How does a small protein hold on to a surface that is part grease and part backbone? That was the problem posed by coenzyme PQQ synthesis protein D (PqqD) from Salinibacter, where valine, leucine and tyrosine side chains lay among polar strand residues, with acidic loops and helices nearby. Covering the nonpolar patches meant finding partners for the polar groups covered along with them.

The target sequence was: METTMIDESSVVVAADHQTSTEVDGESVILDLEEGVYYGLNPMGARIWSKIQEPTAVEEITGAITAEYDVSAERCREDVLSLLRDLKENELIEIAE

The starting design, a 71-residue minibinder, was: NPSKELEEEYKTLRNRNMLRFEMGDPDGRPYVSVKALRKVAEKGIKQVENGDYPRKEEILKRLRDFLELLQ

Modelled complex:
Amino acid sequence: METTMIDESSVVVAADHQTSTEVDGESVILDLEEGVYYGLNPMGARIWSKIQEPTAVEEITGAITAEYDVSAERCREDVLSLLRDLKENELIEIAE
Amino acid sequence: NPSKELEEEYKTLRNRNMLRFEMGDPDGRPYVSVKALRKVAEKGIKQVENGDYPRKEEILKRLRDFLELLQ
């Protein structure tokens, strides 16, 4: 259960033990329990900004495809890849 | 050497931040500036001071020492 793959119906939210800021369109996340920093490029920062409250993956992909000229398939793959990386680093939780 | 600890933190951040998301860019690497690092560390200090965190004093010391290295 704890390693369940994130899919389009998953609801995700940023973990409580972090803080972040955005400078010049890129975000830095600081894990306040481990003291580790993570950098996100502009698209990663956009995704990160949408999950500061519980948000379904398909809502994230829907917002991005509405804002950018990208295929839904490519967007879905990129969003899921980032979310799984964030989960592996305990920066997000799956809300139920 | 004053930058050794900072170099290890950059290295850790870069290595753990193989988080890449590209819309139309095949290899969007995370970018981390000193300005962003200073800003997030200052925000983190405020948040830890105002909350209940395990190892609160240890984390505060690390963040404050980090800010001094960024000067």

All structures and all effects on binding here were computed, and none was measured. Each trial mutated the binder and was compared with the incumbent, the best design up to then.

Trial 1 was p.Leu37Asn + p.Arg62Lys. Leu37, in the binder's second helix, rested on target Tyr37, while Arg62, in the third, hydrogen-bonded to the backbone of target Glu34 and Gly35. Predicted binding strength seemed far lower than for the starting design. Both replacements only grazed the target, so the loss of nonpolar cover, of hydrogen bonds, or of both could have been responsible.

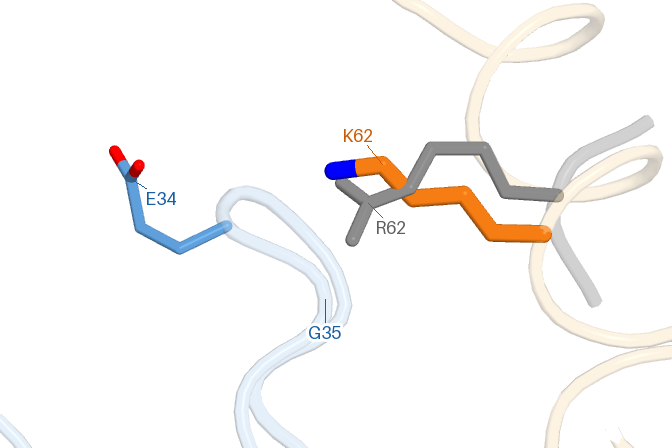
The p.Arg62Lys site beside target Glu34 and Gly35, with the old side chain gray, the new one orange and target residues blue. The close-ups each come from a single predicted structure, whose polar contacts are dashed; the description keeps to bonds found in a majority of the models.

Trial 2 was p.Asn17Ser + p.Met18Asn + p.Val40Lys. Loop residues 17 and 18 only brushed the target, whereas helical Val40 nestled against target Thr19, Ser20, Thr21, Val28, Leu30 and Tyr37. What followed for predicted binding was severe impairment. No reliable complex emerged, and a charge forced into valine's largely nonpolar seat was the likeliest cause.

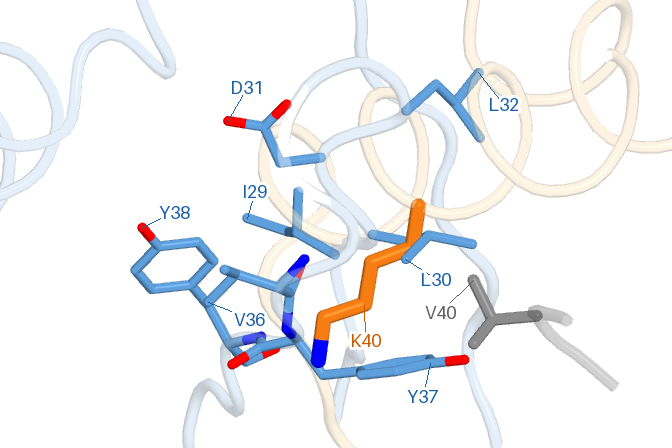
The p.Val40Lys variant laid onto the earlier pose, near target Leu30, Leu32 and Tyr37.

Trial 3 was p.Glu22Pro + p.Lys46Glu, at a loop position and a second-helix position that had no lasting hold on the target. This variant was expected to bind more strongly, and it became the incumbent with both mutations. Pro22 lay against target Tyr38 and Leu40, while Glu46 found no partner. The binder repositioned, giving up some contacts around target residues 32 to 34, and its Met18 and Arg20 paired backbones with target Tyr37. Proline may have stiffened the loop for that pairing, though its effect was not isolated.

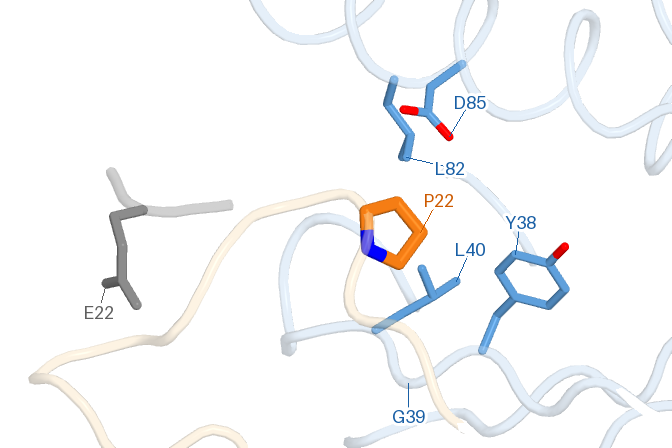
The p.Glu22Pro site by target Tyr38 and Leu40, with the old binder laid onto the new pose.

Trial 4 was p.Arg20Trp + p.Ile59Phe. Arg20 lay along target Val36 and Tyr38, paired backbones with Tyr37 and Gly39, and hydrogen-bonded to Asn89; third-helix Ile59 skimmed target Leu32. Modelled binding seemed far weaker than the incumbent's. Phe59 reached target Leu32 and Gly35, but Trp20 held nothing steadily and neighbouring loop contacts vanished. A rigid ring apparently could not replace arginine's long, polar-tipped chain.

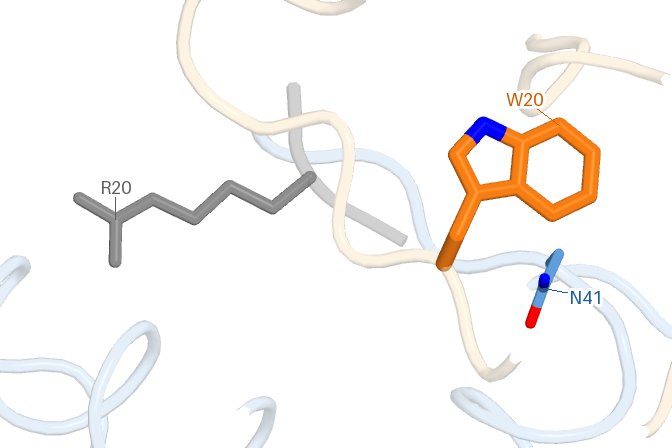
The p.Arg20Trp site near target Asn41, with the old binder laid onto the new pose.

Trial 5 was p.Pro22Arg + p.Ala36Val + p.Leu63Val. Pro22 sat on target Tyr38 and Leu40, second-helix Ala36 met target Val23, and third-helix Leu63 was marginal. The predicted consequence was impairment. Val36 widened its reach to target Thr21, Glu22 and Val28, and Val63 stayed marginal, but Arg22 disengaged and binder Met23 left target Gly44 and Leu82. The loop's losses probably outweighed the helix's gain.

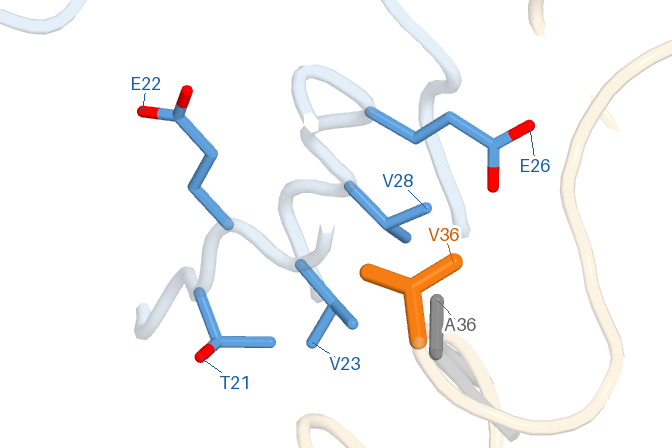
The p.Ala36Val site among target Thr21, Glu22, Val23 and Val28.

Trial 6 changed the second helix with p.Lys39His + p.Lys43Asn. Lys39 leaned on target Thr21, and Lys43 hydrogen-bonded to the backbone of target Ser20. The variant was expected to bind more weakly than the incumbent. Both contacts survived, yet the binder moved and its loop lost the pairing with target Tyr37. The local contacts did not explain why.

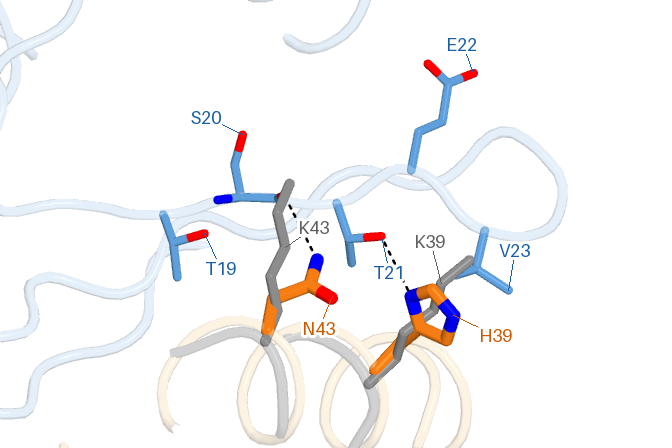
The p.Lys39His + p.Lys43Asn sites along target Thr19 to Val23.

Trial 7 was p.Met18His + p.Val40Gln + p.Ala41Tyr. Met18 paired with target Tyr37, Val40 filled its seat, and neighbouring Ala41 grazed target Leu30 and Tyr37. Computed binding strength seemed far lower. Gln40 hydrogen-bonded to target Thr21 and Tyr41 pressed against Leu30 and Tyr37, but His18 lost its pairing. The added bulk may have pried the loop away.

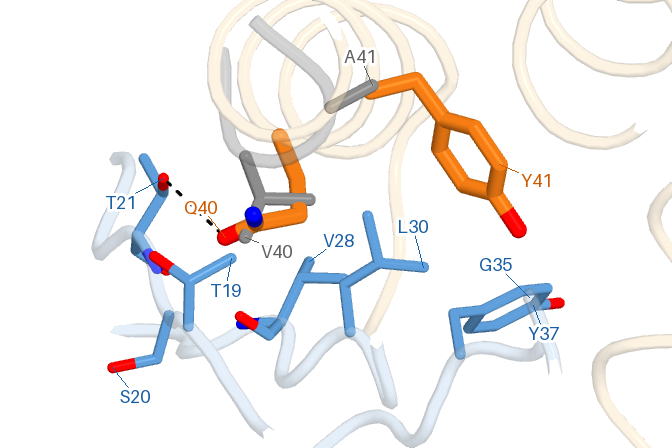
The p.Val40Gln + p.Ala41Tyr sites against target Thr21, Leu30 and Tyr37.

Trial 8 was p.Phe21Leu + p.Arg62Lys. The loop's Phe21 covered target Gly39, and Arg62 now touched target Gly35 and bonded to the Glu33 backbone. There was essentially no net effect on predicted binding, and the incumbent stayed. Lys62 bonded to the target's Glu34 backbone, while Leu21 took over the Tyr37 pairing from binder residues 18 and 20. This tolerance of Lys62 hinted that Asn37 had been the costlier mutation in trial 1, albeit in another background.

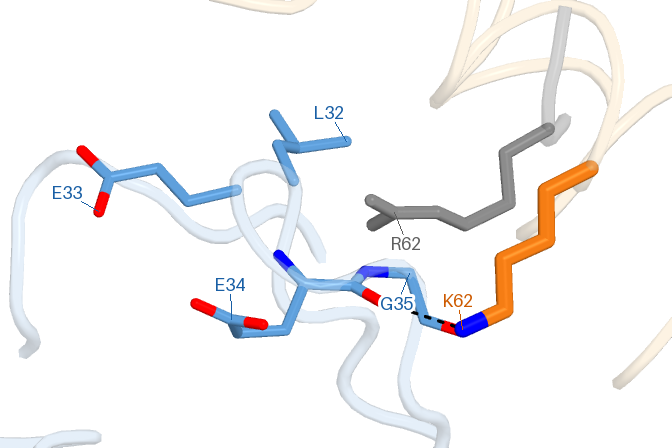
The p.Arg62Lys site beside target Glu33, Glu34 and Gly35.

Trial 9 was p.Arg20Phe + p.Phe66Tyr. Arg20 tied the loop to the target's strand and Asn89, and third-helix Phe66 met target Tyr37. Weaker binding was expected of this variant. Tyr66 kept its contact, but Phe20 scarcely reached the target and adjacent loop contacts were lost, again suggesting that a ring suited position 20 poorly.

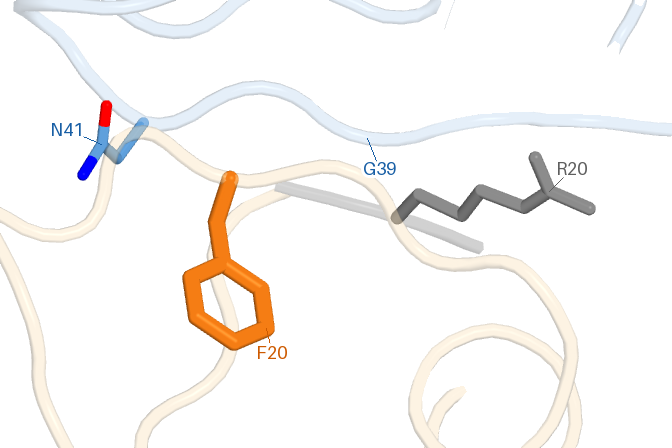
The p.Arg20Phe site near target Gly39 and Asn41, with the old binder laid onto the new pose.

Trial 10 was p.Met23Lys + p.Lys43Tyr. The loop's Met23 lay against target Asn41, Met43, Gly44 and Leu82, and Lys43 bonded to target Ser20. Predicted affinity seemed far below the incumbent's. Lys23 found no stable partner, Tyr43 traded the hydrogen bond for contact with target Thr21, and binder Arg20 released target Asn89. Either mutation could have been responsible.

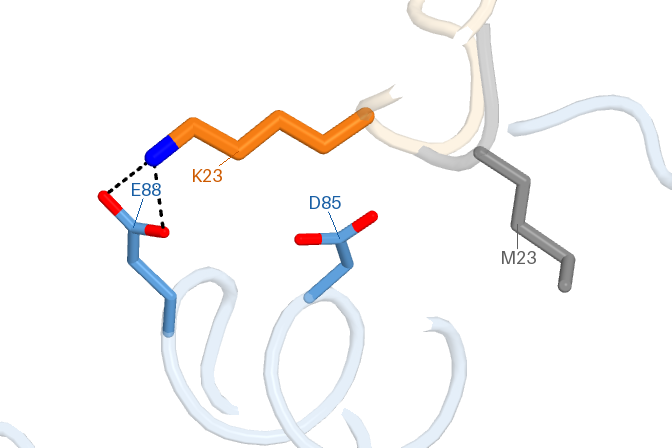
The p.Met23Lys site near target Asp85 and Glu88, with the old binder laid onto the new pose.

Trial 11 was p.Pro22Glu + p.Gly44Ser. Pro22 rested on target Tyr38 and Leu40, while second-helix Gly44 just brushed target Thr19 and Leu32. What followed in the model was a large impairment. Ser44 gained a hydrogen bond to target Thr19, but Glu22 moved to target Val36 and the loop's pairing with Tyr37 broke, consistent with proline having held it in register.

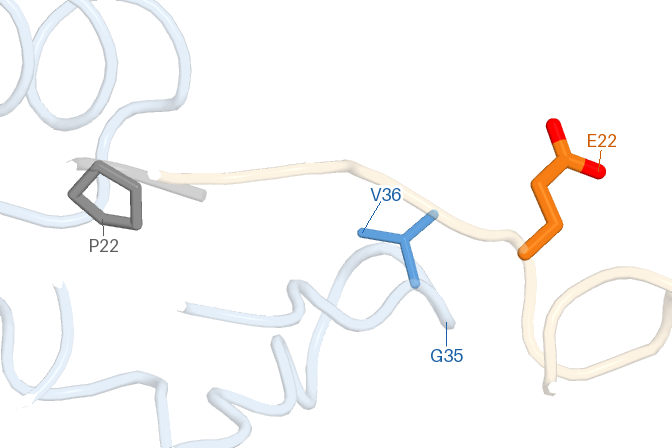
The p.Pro22Glu site by target Gly35 and Val36, with the old binder laid onto the new pose.

Trial 12 was p.Phe21Tyr + p.Lys43Val, replacing the residues that met target Gly39 and Ser20. The variant was expected to bind much more weakly. Tyr21 paired with target Tyr37, and Val43 lost the hydrogen bond. Since a similar loop rearrangement was tolerated in trial 8, suspicion fell on valine, which was short and could not donate a side-chain hydrogen bond.

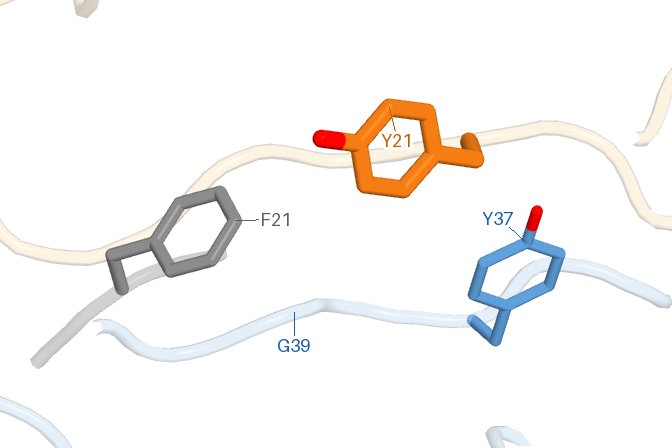
The p.Phe21Tyr site by target Tyr37 and Gly39, with the old binder laid onto the new pose.

Trial 13 was p.Leu19Ile + p.Met23Leu + p.Gln47Met. Loop residue Leu19 touched target Tyr37, Met23 lay by target Asn41 and Leu82, and second-helix Gln47 hydrogen-bonded to target Gln18 and Thr19. Modelled binding strength seemed lower. Ile19 paired with target Gly39 and Leu23 moved to Gly35 and Tyr37, suggesting a displaced loop, while Met47 touched Thr19 and Leu32 without hydrogen bonds.

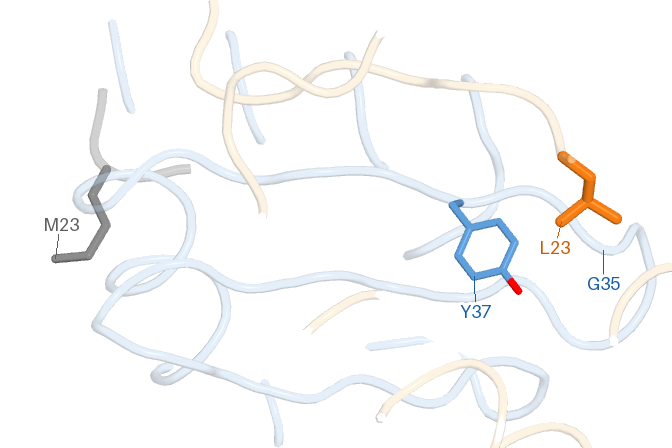
The p.Met23Leu site by target Gly35 and Tyr37, with the old binder laid onto the new pose.

Trial 14 was p.Met18Phe + p.Val40Glu. Met18 paired with target Tyr37, and Val40 sat against target Val28, Leu30 and their neighbours. The result for predicted binding was severe impairment, with no trustworthy placement of the binder. Position 40 seemed to reject either charge, probably because burying one was costly, though position 18 had changed both times too.

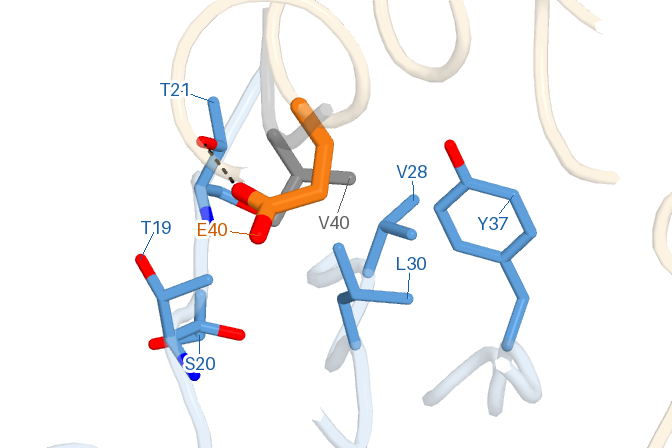
The p.Val40Glu site among target Thr21, Val28, Leu30 and Tyr37.

Trial 15 was p.Glu9Leu + p.Met18Ile + p.Met23Glu. First-helix Glu9 had no regular partner, Met18 paired with target Tyr37, and Met23 touched target Asn41, Met43, Gly44 and Leu82. Stronger binding was expected, and all these mutations passed into the new incumbent. Leu9 made no lasting contact, while Ile18 kept the pairing and added packing against Tyr37. Glu23 hydrogen-bonded to target Asn41 and the backbone of Asn41 and Gly44, and binder Tyr31 joined target Leu40 and Asn41. A carboxylate plausibly suited the exposed amides at the start of a target helix, though the credit could not be divided.

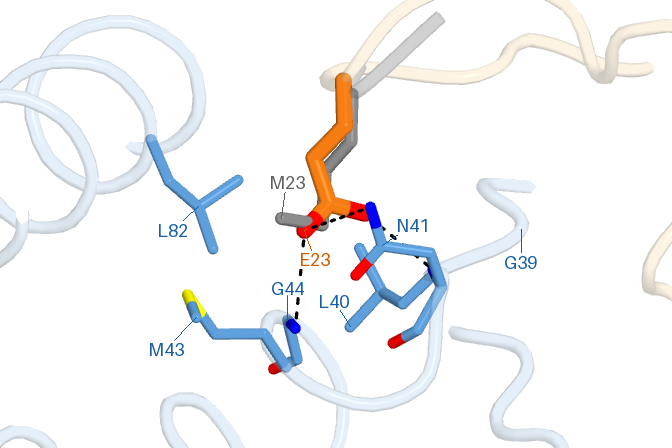
The p.Met23Glu site beside target Asn41, Met43 and Gly44.

Trial 16 was p.Leu19Gly + p.Glu23Leu + p.Gln47Arg. Leu19 touched target Tyr37, Glu23 bonded to target Asn41 and Gly44, and Gln47 to target Thr19. Predicted binding strength seemed far lower than for the new incumbent. Arg47 reached the backbone of target Asp16 and Gln18, but Gly19 moved to Asn41, Leu23 strayed to Met43 and Val70, and the Tyr37 pairing was lost. A more flexible loop without its carboxylate had probably slipped.

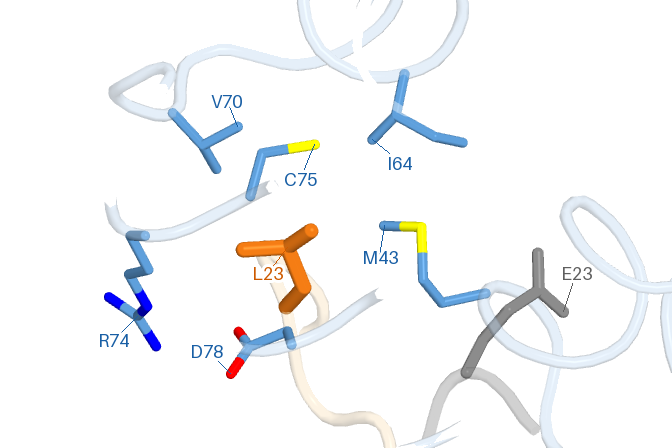
The p.Glu23Leu site near target Met43 and Val70, with the old binder laid onto the new pose.

Trial 17 was p.Pro22Arg + p.Gln47Asn, where Pro22 met target Tyr38 and Leu40 and Gln47 bonded to target Thr19. The modelled effect was a large impairment. Asn47 kept its bond, and Arg22 gained target Ser81, Leu82 and a salt bridge to Asp85, but binder Glu23 lost target Asn41. The salt bridge apparently could not repay the disturbance next door.

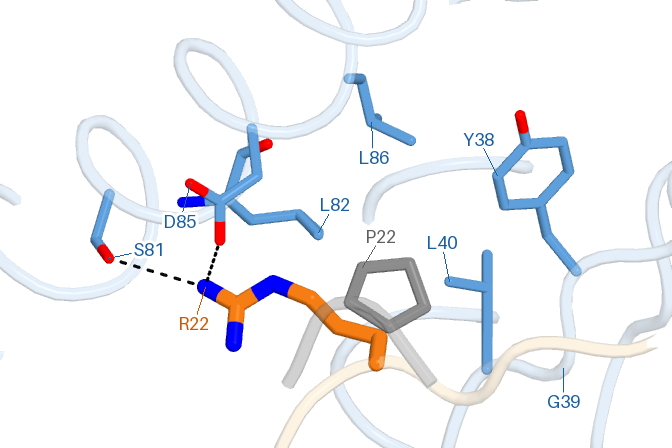
The p.Pro22Arg site near target Ser81, Leu82 and Asp85.

Trial 18 was p.Pro22Phe + p.Lys35Tyr + p.Ala41Phe. Pro22 lay on target Tyr38 and Leu40, second-helix Lys35 on target Val23, and Ala41 on target Tyr37. Much weaker binding was expected. Tyr35 kept its contact and Phe41 added target Leu30, but Phe22 found no hold and the loop shed other contacts. Nonpolar character alone seemed no substitute for proline, although Phe41 may also have crowded the loop.

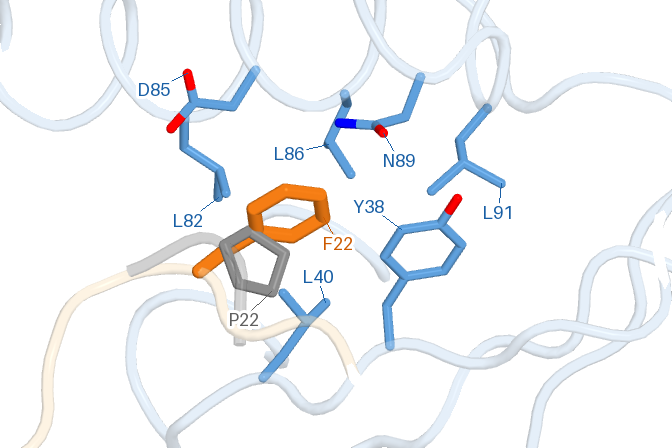
The p.Pro22Phe site near target Tyr38, Leu40 and Leu82.

Trial 19 was p.Glu23Leu + p.Arg29Gln. Glu23 bonded to target Asn41 and Gly44, while loop residue Arg29 only skimmed target Glu26. Computed binding strength seemed lower than the incumbent's. Gln29 was disengaged, and Leu23 touched target Leu82 but could not accept hydrogen bonds, which was the likelier source of the loss.

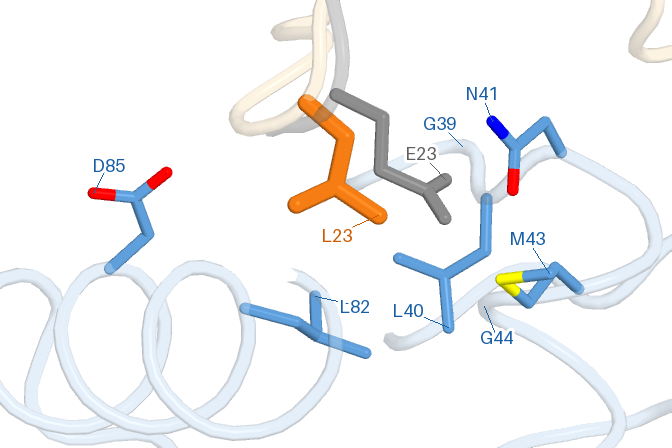
The p.Glu23Leu site among target Asn41, Gly44 and Leu82.

The best design overall was therefore that of trial 15, predicted to bind far better than the start, with a confidently modelled interface. It carried p.Glu9Leu + p.Met18Ile + p.Glu22Pro + p.Met23Glu + p.Lys46Glu.

Its sequence was: NPSKELEELYKTLRNRNILRFPEGDPDGRPYVSVKALRKVAEKGIEQVENGDYPRKEEILKRLRDFLELLQ

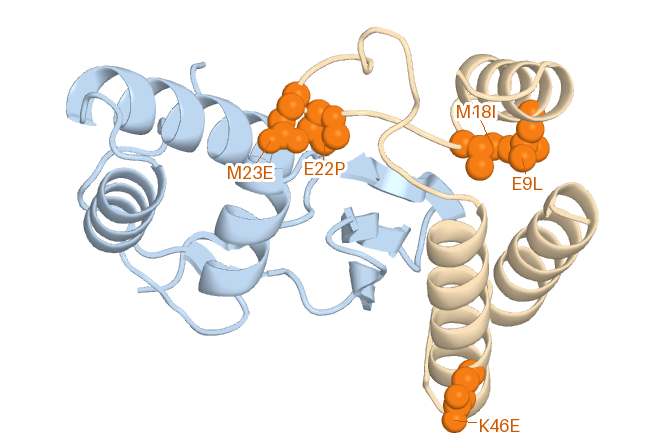
The whole final complex, with the target pale blue, the binder pale orange and side chains that differ from the start as orange spheres.

So what did this target want? The predictions favored a binder that gripped target Tyr37 with both helices and a loop. In the helices, they favored compact, nonpolar Val40 against target Val28 and Leu30, with Leu37, small Ala41 and Phe66 around Tyr37. At the rim, they favored the hydrogen-bond donors Lys43 and Gln47 facing target Ser20 and Thr19.

In the loop, the predictions favored backbone pairing with target Tyr37 and Gly39, supported by nonpolar Ile18 and Leu19. Long, polar-tipped Arg20 reached target Asn89, rigid Pro22 met Tyr38 and Leu40, and the carboxylate of Glu23 engaged Asn41 and Gly44.

With the caveat that mutations were always tested in groups, the predictions argued against charged or polar residues at binder position 40, rings at 20 or 41, replacing Pro22, and leucine or lysine at 23. New side-chain contacts seldom seemed worth having when they cost the loop its place along the target's strand.